Biochemist: Which surface does this minibinder cover on its target, a nucleotidyltransferase domain-containing protein from Bacteroidota?

The target sequence is: MKLHPYMAQRMDQLHELCRKYRVSRLYAFGSIVSGTFDVKTSDIDLQVVLLPIKDPVSKGLTLLELWDELEKLFEKKVDLLTDQPIKNPFFRKALEETKILVYDRASQEIPV

The 64-residue starting binder is: MSKRERLVPKLEAAFARFDRASLAGDDRGDARAKERLRELLEAADPEDVRDLHEIYREFRKRNR

The predicted pose of the binder on its target:
């Protein structure tokens, strides 16, 4: 799997948003990593793991704000998944096998 | 109607305002929509708001 330049070119700004919104890990999946991304028509598919937030209201609003900022950054529709368990076992397996780590708070540098 | 059944339409109205403000670059409209969401969520039972992200995600599927 290889990250399309559309995201790779925006990596510094993406990492800044991740720092601002208490992201622990961010993964990209779907067309942006599979070689089928179309700059004109494709959505951006992401899965986010936040640092712990005990208050569900604060957590929900943080995710809403992050989602909005991601769409502003990419100027495209974003589908944002969380770390909540995925019920569909075929989708769960495909996601785990194809997703690419694009931000890791424990590491300040993620290879492109 | 249950409390959740009364809450979700109000959340969806606020989501729609948030999405429209975001598309228009209207920062004040975004802030107002977020404040409305906070009011609704703080008044709700915690169990009804634990899945806010999924409620919003389902809303976007129907409205996008």

Structural biologist: It covers one face of a target helix, running from hydrophobic Val57, Leu61, Leu64 and Trp67 to acidic Asp68 and Glu71, plus the neighbouring strand around Leu80. All structures and binding outcomes here are computed estimates, not measurements.

Biochemist: With the starting binder as the parent sequence, does a mutant with lysine in place of Arg38 and tryptophan in place of Tyr56 outperform it?

Structural biologist: No, it is predicted to do far worse. In the parent, Arg38 rests on target Leu61, and Tyr56 on target Leu64 and Trp67. The mutant has no reliable modelled placement. Tryptophan may be too bulky, but either replacement could be responsible.

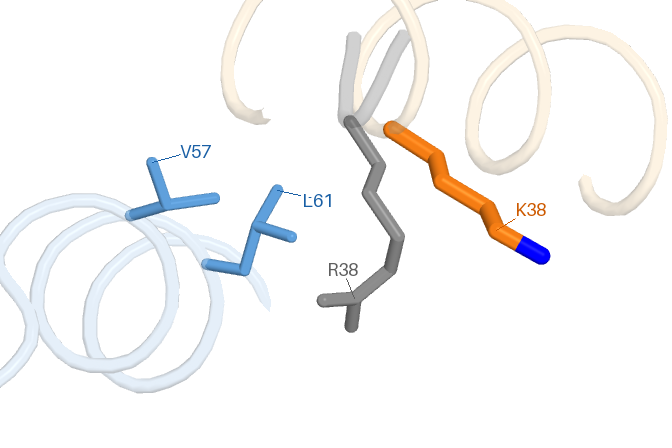
Lysine (orange) in place of Arg38 (gray), superimposed on the parent's pose, with target Val57 and Leu61 in blue. Each close-up shows one of several predicted models, with close polar atoms joined by dashes; the text goes by what most predictions agree on, which may be fewer bonds.

Biochemist: With isoleucine in place of Leu41 and glycine in place of Arg64, does it bind more tightly?

Structural biologist: No, about as tightly by prediction, so the parent sequence stays. Isoleucine keeps leucine's contact with target Val57. Glycine gives up a salt bridge to target Glu71, but removes a positive charge beside target Lys77 and forms a backbone hydrogen bond to that lysine. Those effects may cancel.

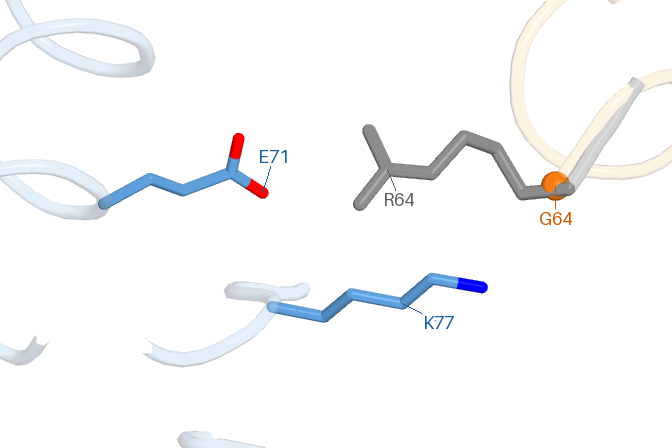
Glycine in place of Arg64, with target Glu71 and Lys77.

Biochemist: Tyrosine in place of Leu52: gain, loss or wash?

Structural biologist: A predicted gain, and this becomes the parent sequence. Both side chains lie against target Gly60, whose lack of a side chain plausibly leaves room for a ring. Binder Glu42 also gains contact with target Val57, and binder Val49 with target Pro56 and Val57.

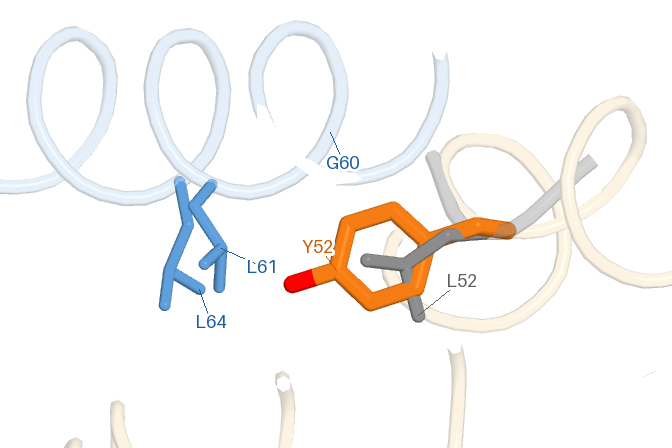
Tyrosine in place of Leu52, with target Gly60, Leu61 and Leu64.

Biochemist: Is tyrosine in place of Arg50 an improvement or a regression?

Structural biologist: A predicted regression. Arg50 makes a backbone hydrogen bond to target Gln84, which tyrosine only grazes. Binder Val49 also loses contact with target Pro56 and Val57, and binder His53 its packing against target Leu80, suggesting a shift in how this helix sits.

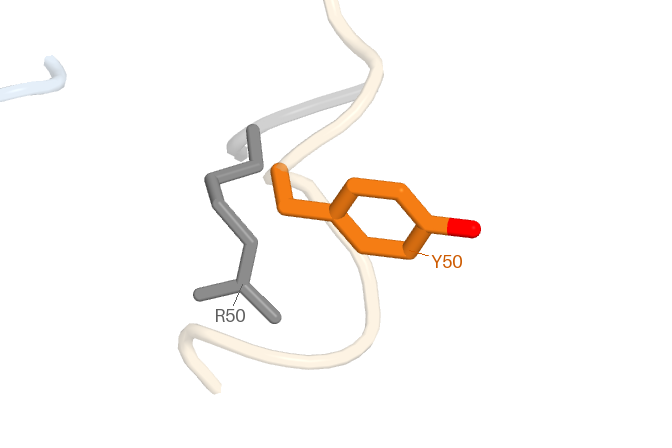
Tyrosine in place of the binder's Arg50.

Biochemist: Is binding preserved with lysine in place of Arg38 and asparagine in place of Arg57?

Structural biologist: No, predicted binding falls sharply, and no dependable complex emerges. Arg57 lies against target Trp67 and Leu81 and pairs with target Asp79, which short, neutral asparagine probably cannot match. Lysine may also disturb the contact with target Leu61, so the cause is unresolved.

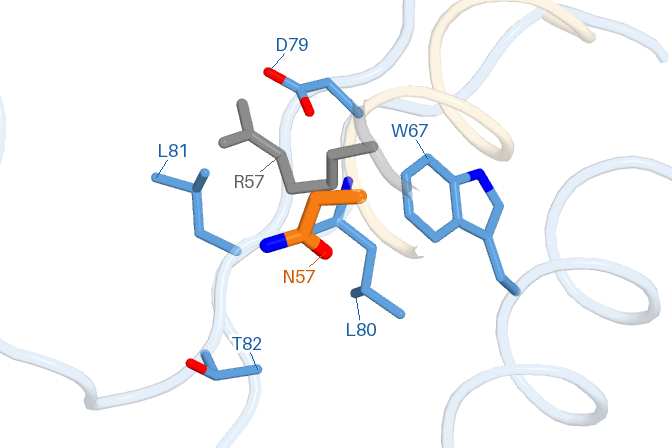
Asparagine in place of Arg57, superimposed on the parent's pose, with target Trp67, Asp79 and Leu81.

Biochemist: Is it fair to say that lysine in place of Asp30, together with tyrosine in place of Arg50, outperforms the parent sequence?

Structural biologist: Yes, it is predicted to, and both replacements carry forward. Asp30 puts a negative charge near target Asp68; lysine forms a salt bridge there, despite the nearby positive charge of target Lys72. Tyr50 keeps the backbone hydrogen bond to target Gln84 here. Since tyrosine alone does worse on the same parent, the credit points to lysine.

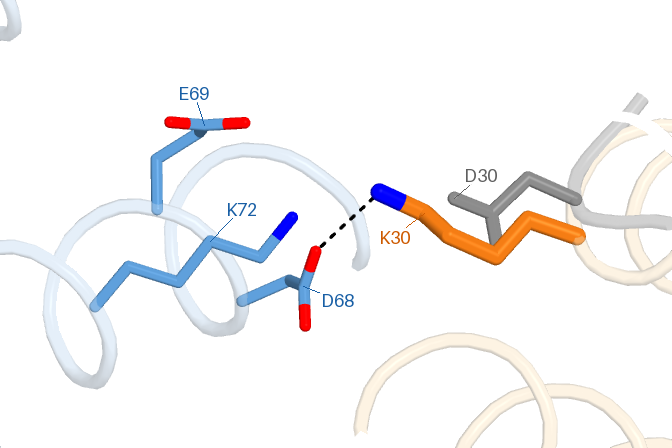
Lysine in place of Asp30, with target Asp68, Glu69 and Lys72.

Biochemist: Does a mutant with tyrosine in place of Lys30 and methionine in place of His53 bind more tightly than this new parent?

Structural biologist: No, far less tightly in the prediction. Tyr30 loses the salt bridge and only brushes target Glu65 and Asp68. Methionine still meets target Leu63 and Trp67, but lacks histidine's contacts with target Leu80 and Thr82, including a hydrogen bond to the Leu80 backbone. Either loss could matter.

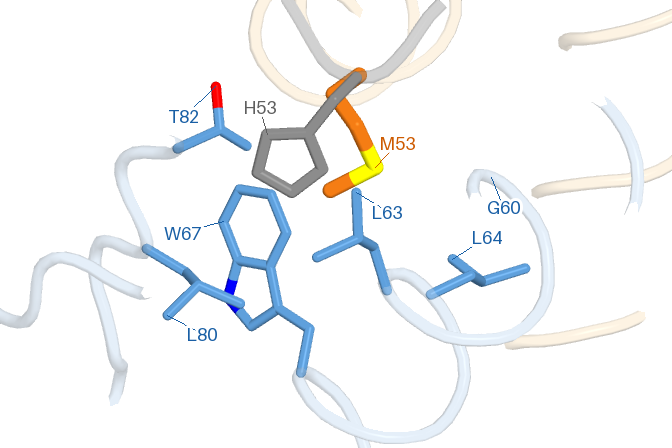
Methionine in place of His53, with target Leu63, Trp67, Leu80 and Thr82.

Biochemist: A quick check on isoleucine in place of Arg60: gain, loss or wash?

Structural biologist: A large predicted loss, with the binder's position left uncertain. Arg60 lies along target Trp67 and forms a salt bridge with target Glu71. Isoleucine is short, branched and uncharged, so it presumably cannot do both jobs.

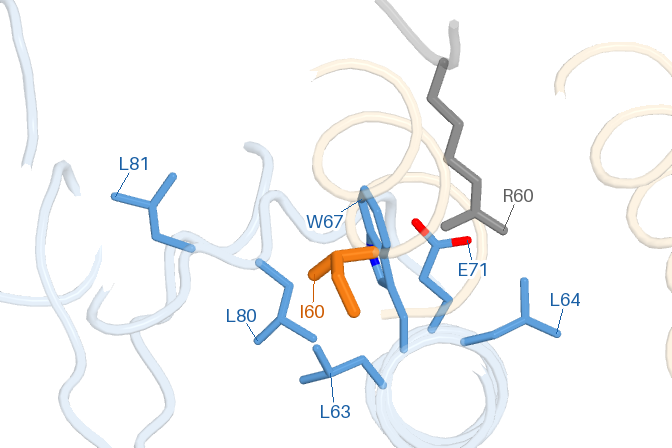
Isoleucine in place of Arg60, superimposed on the parent's pose, with target Trp67 and Glu71.

Biochemist: Is tyrosine in place of Arg38, with glutamine in place of Tyr52, an improvement or a regression?

Structural biologist: A severe predicted regression, without a trustworthy bound structure. A rigid ring may fit target Leu61 less well than flexible arginine, or glutamine may cover target Gly60 poorly; this mutant cannot distinguish the two.

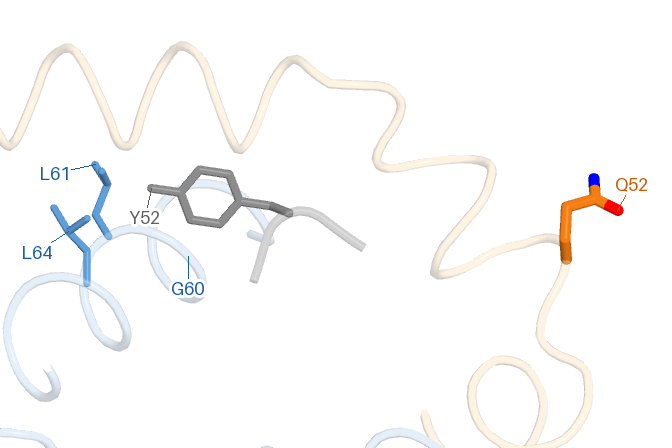
Glutamine in place of Tyr52, superimposed on the parent's pose, with target Gly60, Leu61 and Leu64.

Biochemist: Is binding preserved with tyrosine in place of both Ser22 and Arg64?

Structural biologist: No, it is expected to be much weaker. Ser22 hydrogen-bonds to target Asp68, whereas Tyr22 leans on target Asp68 and Glu69 and hydrogen-bonds to the latter. Binder Phe18 and Lys30 lose their contacts with Asp68, perhaps through crowding. Meanwhile Tyr64 forfeits the salt bridge to target Glu71 and hardly reaches target Lys77, so both replacements are suspects.

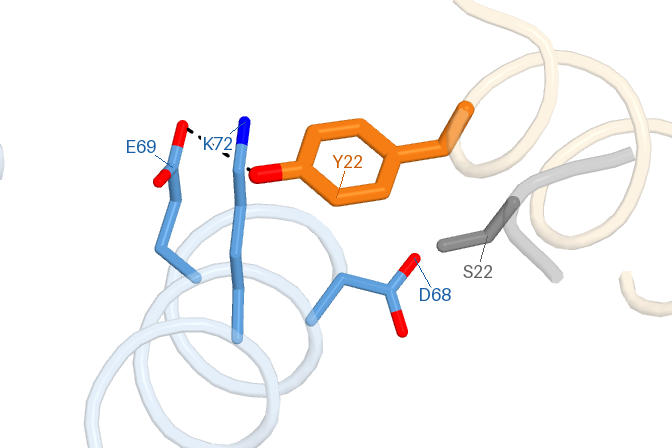
Tyrosine in place of Ser22, with target Asp68, Glu69 and Lys72.

Biochemist: Would you say tyrosine in place of Phe18, with arginine in place of Tyr50, outperforms the parent sequence?

Structural biologist: No, predicted performance is on par, and neither is kept. Either ring at position 18 sits against target Leu64 and Asp68, and either residue at 50 makes the backbone hydrogen bond to target Gln84.

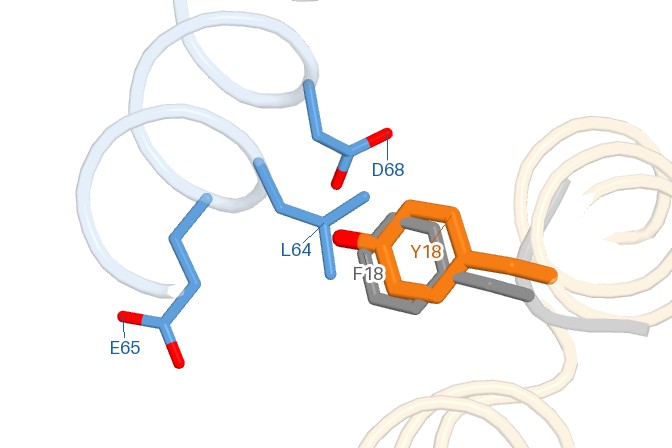
Tyrosine in place of Phe18, with target Leu64, Glu65 and Asp68.

Biochemist: Does lysine in place of Leu37 make binding tighter?

Structural biologist: No, computed binding is far weaker, with no convincing docked arrangement. Leu37 touches target Leu64 in the parent, and burying a charge against that hydrophobic side chain is probably costly.

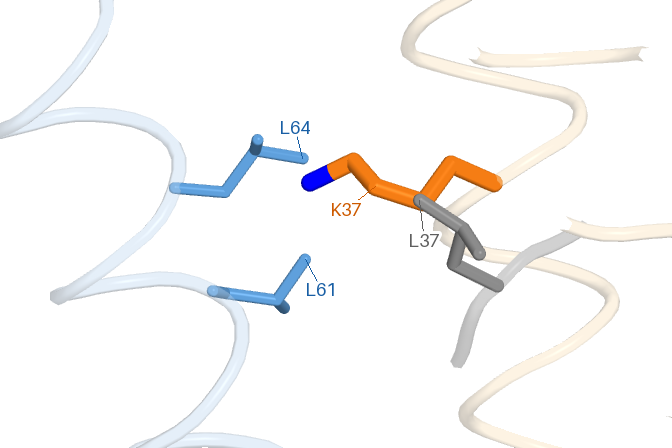
Lysine in place of Leu37, superimposed on the parent's pose, with target Leu61 and Leu64.

Biochemist: And isoleucine in place of Phe18: gain, loss or wash?

Structural biologist: A heavy predicted loss. Phenylalanine spans target Leu64 and Asp68, while isoleucine scarcely reaches Leu64. Binder Ser22 also loses its hydrogen bond to Asp68, and binder His53 its packing against target Leu80. Hydrophobicity seems insufficient without the ring's reach.

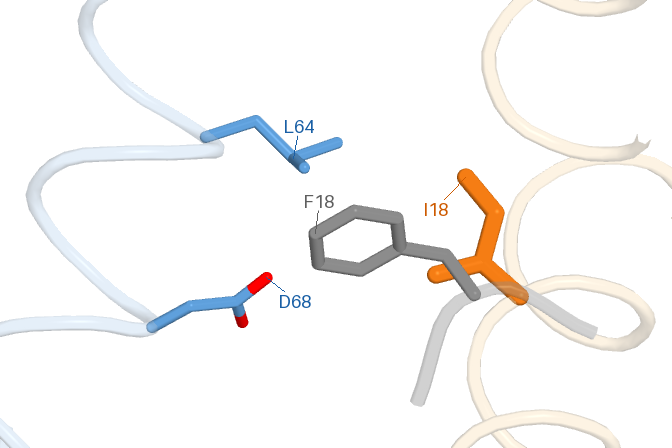
Isoleucine in place of Phe18, with target Leu64 and Asp68.

Biochemist: Is glutamate in place of Tyr50, with tyrosine in place of His53, an improvement or a regression?

Structural biologist: A large regression in predicted binding. Glu50 loses the hydrogen bond to target Gln84 and makes no lasting contact. Tyr53 keeps most of histidine's contacts, including the hydrogen bond to the target's Leu80 backbone, but no longer packs against that residue. These modest changes don't clearly explain the drop or single out either replacement.

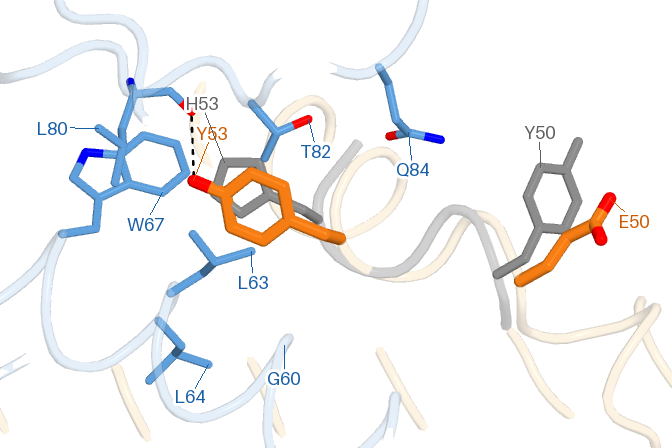
Tyrosine in place of His53 and glutamate in place of Tyr50, with target Leu63, Trp67, Leu80, Thr82 and Gln84.

Biochemist: Is binding preserved with asparagine in place of Arg38?

Structural biologist: No, it is predicted to fall steeply. Asparagine still touches target Leu61, so the direct contact doesn't explain it. Like charges do approach elsewhere, binder Glu42 near target Asp55 and binder Arg64 near target Lys77, and may contribute.

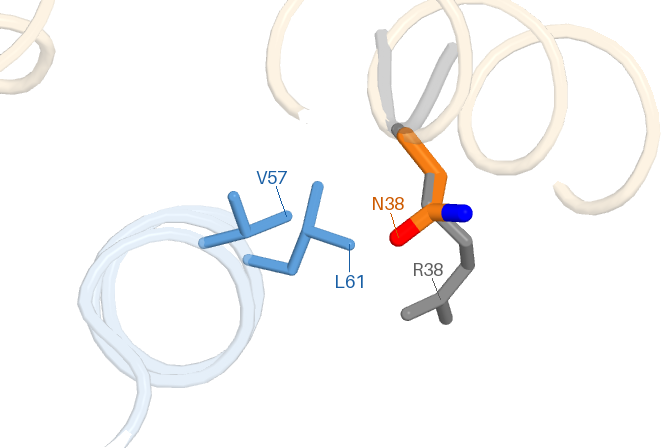
Asparagine in place of Arg38, with target Val57 and Leu61.

Biochemist: Does phenylalanine in place of Tyr50 outperform the parent sequence?

Structural biologist: No, they are predicted to be about level, so tyrosine stays. Phenylalanine only skims target Gln84, which suggests the parent's backbone hydrogen bond there contributes little.

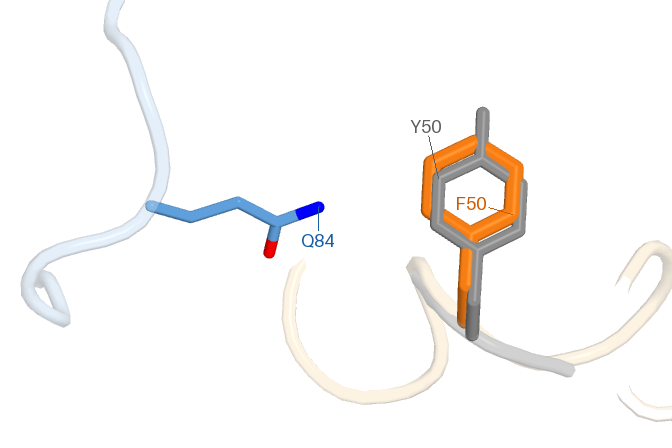
Phenylalanine in place of Tyr50, with target Gln84.

Biochemist: Which design is best overall?

Structural biologist: The mutant with lysine in place of Asp30 and tyrosine in place of both Arg50 and Leu52, which is predicted to bind far better than the starting binder and has a confidently modelled interface.

Its sequence is: MSKRERLVPKLEAAFARFDRASLAGDDRGKARAKERLRELLEAADPEDVYDYHEIYREFRKRNR

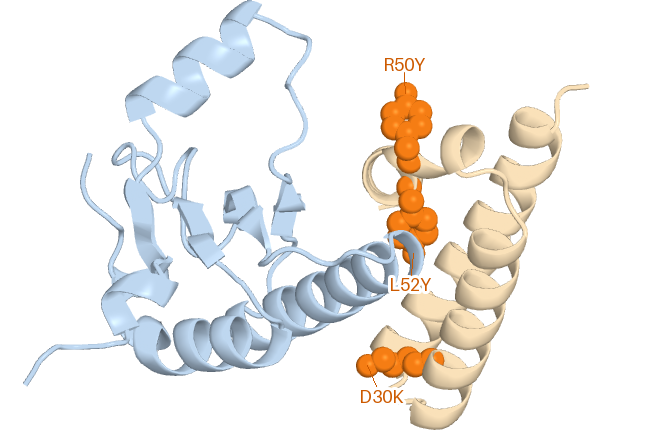
The whole final complex, with the target pale blue, the binder pale orange and the side chains that differ from the start as orange spheres.

Biochemist: So what does this target want from a binder?

Structural biologist: The predictions favor a hydrophobic centre edged with positive charge. In the centre, they favor aromatic rings at binder positions 18 and 52, over target Leu64 and Gly60 respectively, and nonpolar Leu37 on the binder's second helix. Binder Arg38, on target Leu61, is worth keeping. So are binder His53, Tyr56 and Arg57 around target Trp67 and the adjacent strand, though their evidence comes only from paired replacements.

At the edge, they favor binder Lys30 facing target Asp68 and binder Arg60 reaching target Glu71, probably with a small polar residue at binder position 22. Binder positions 41, 50 and 64 tolerate some changes. The things to avoid in the binder are an acid at 30, a charge at 37, and shorter side chains at 18, 38 or 60.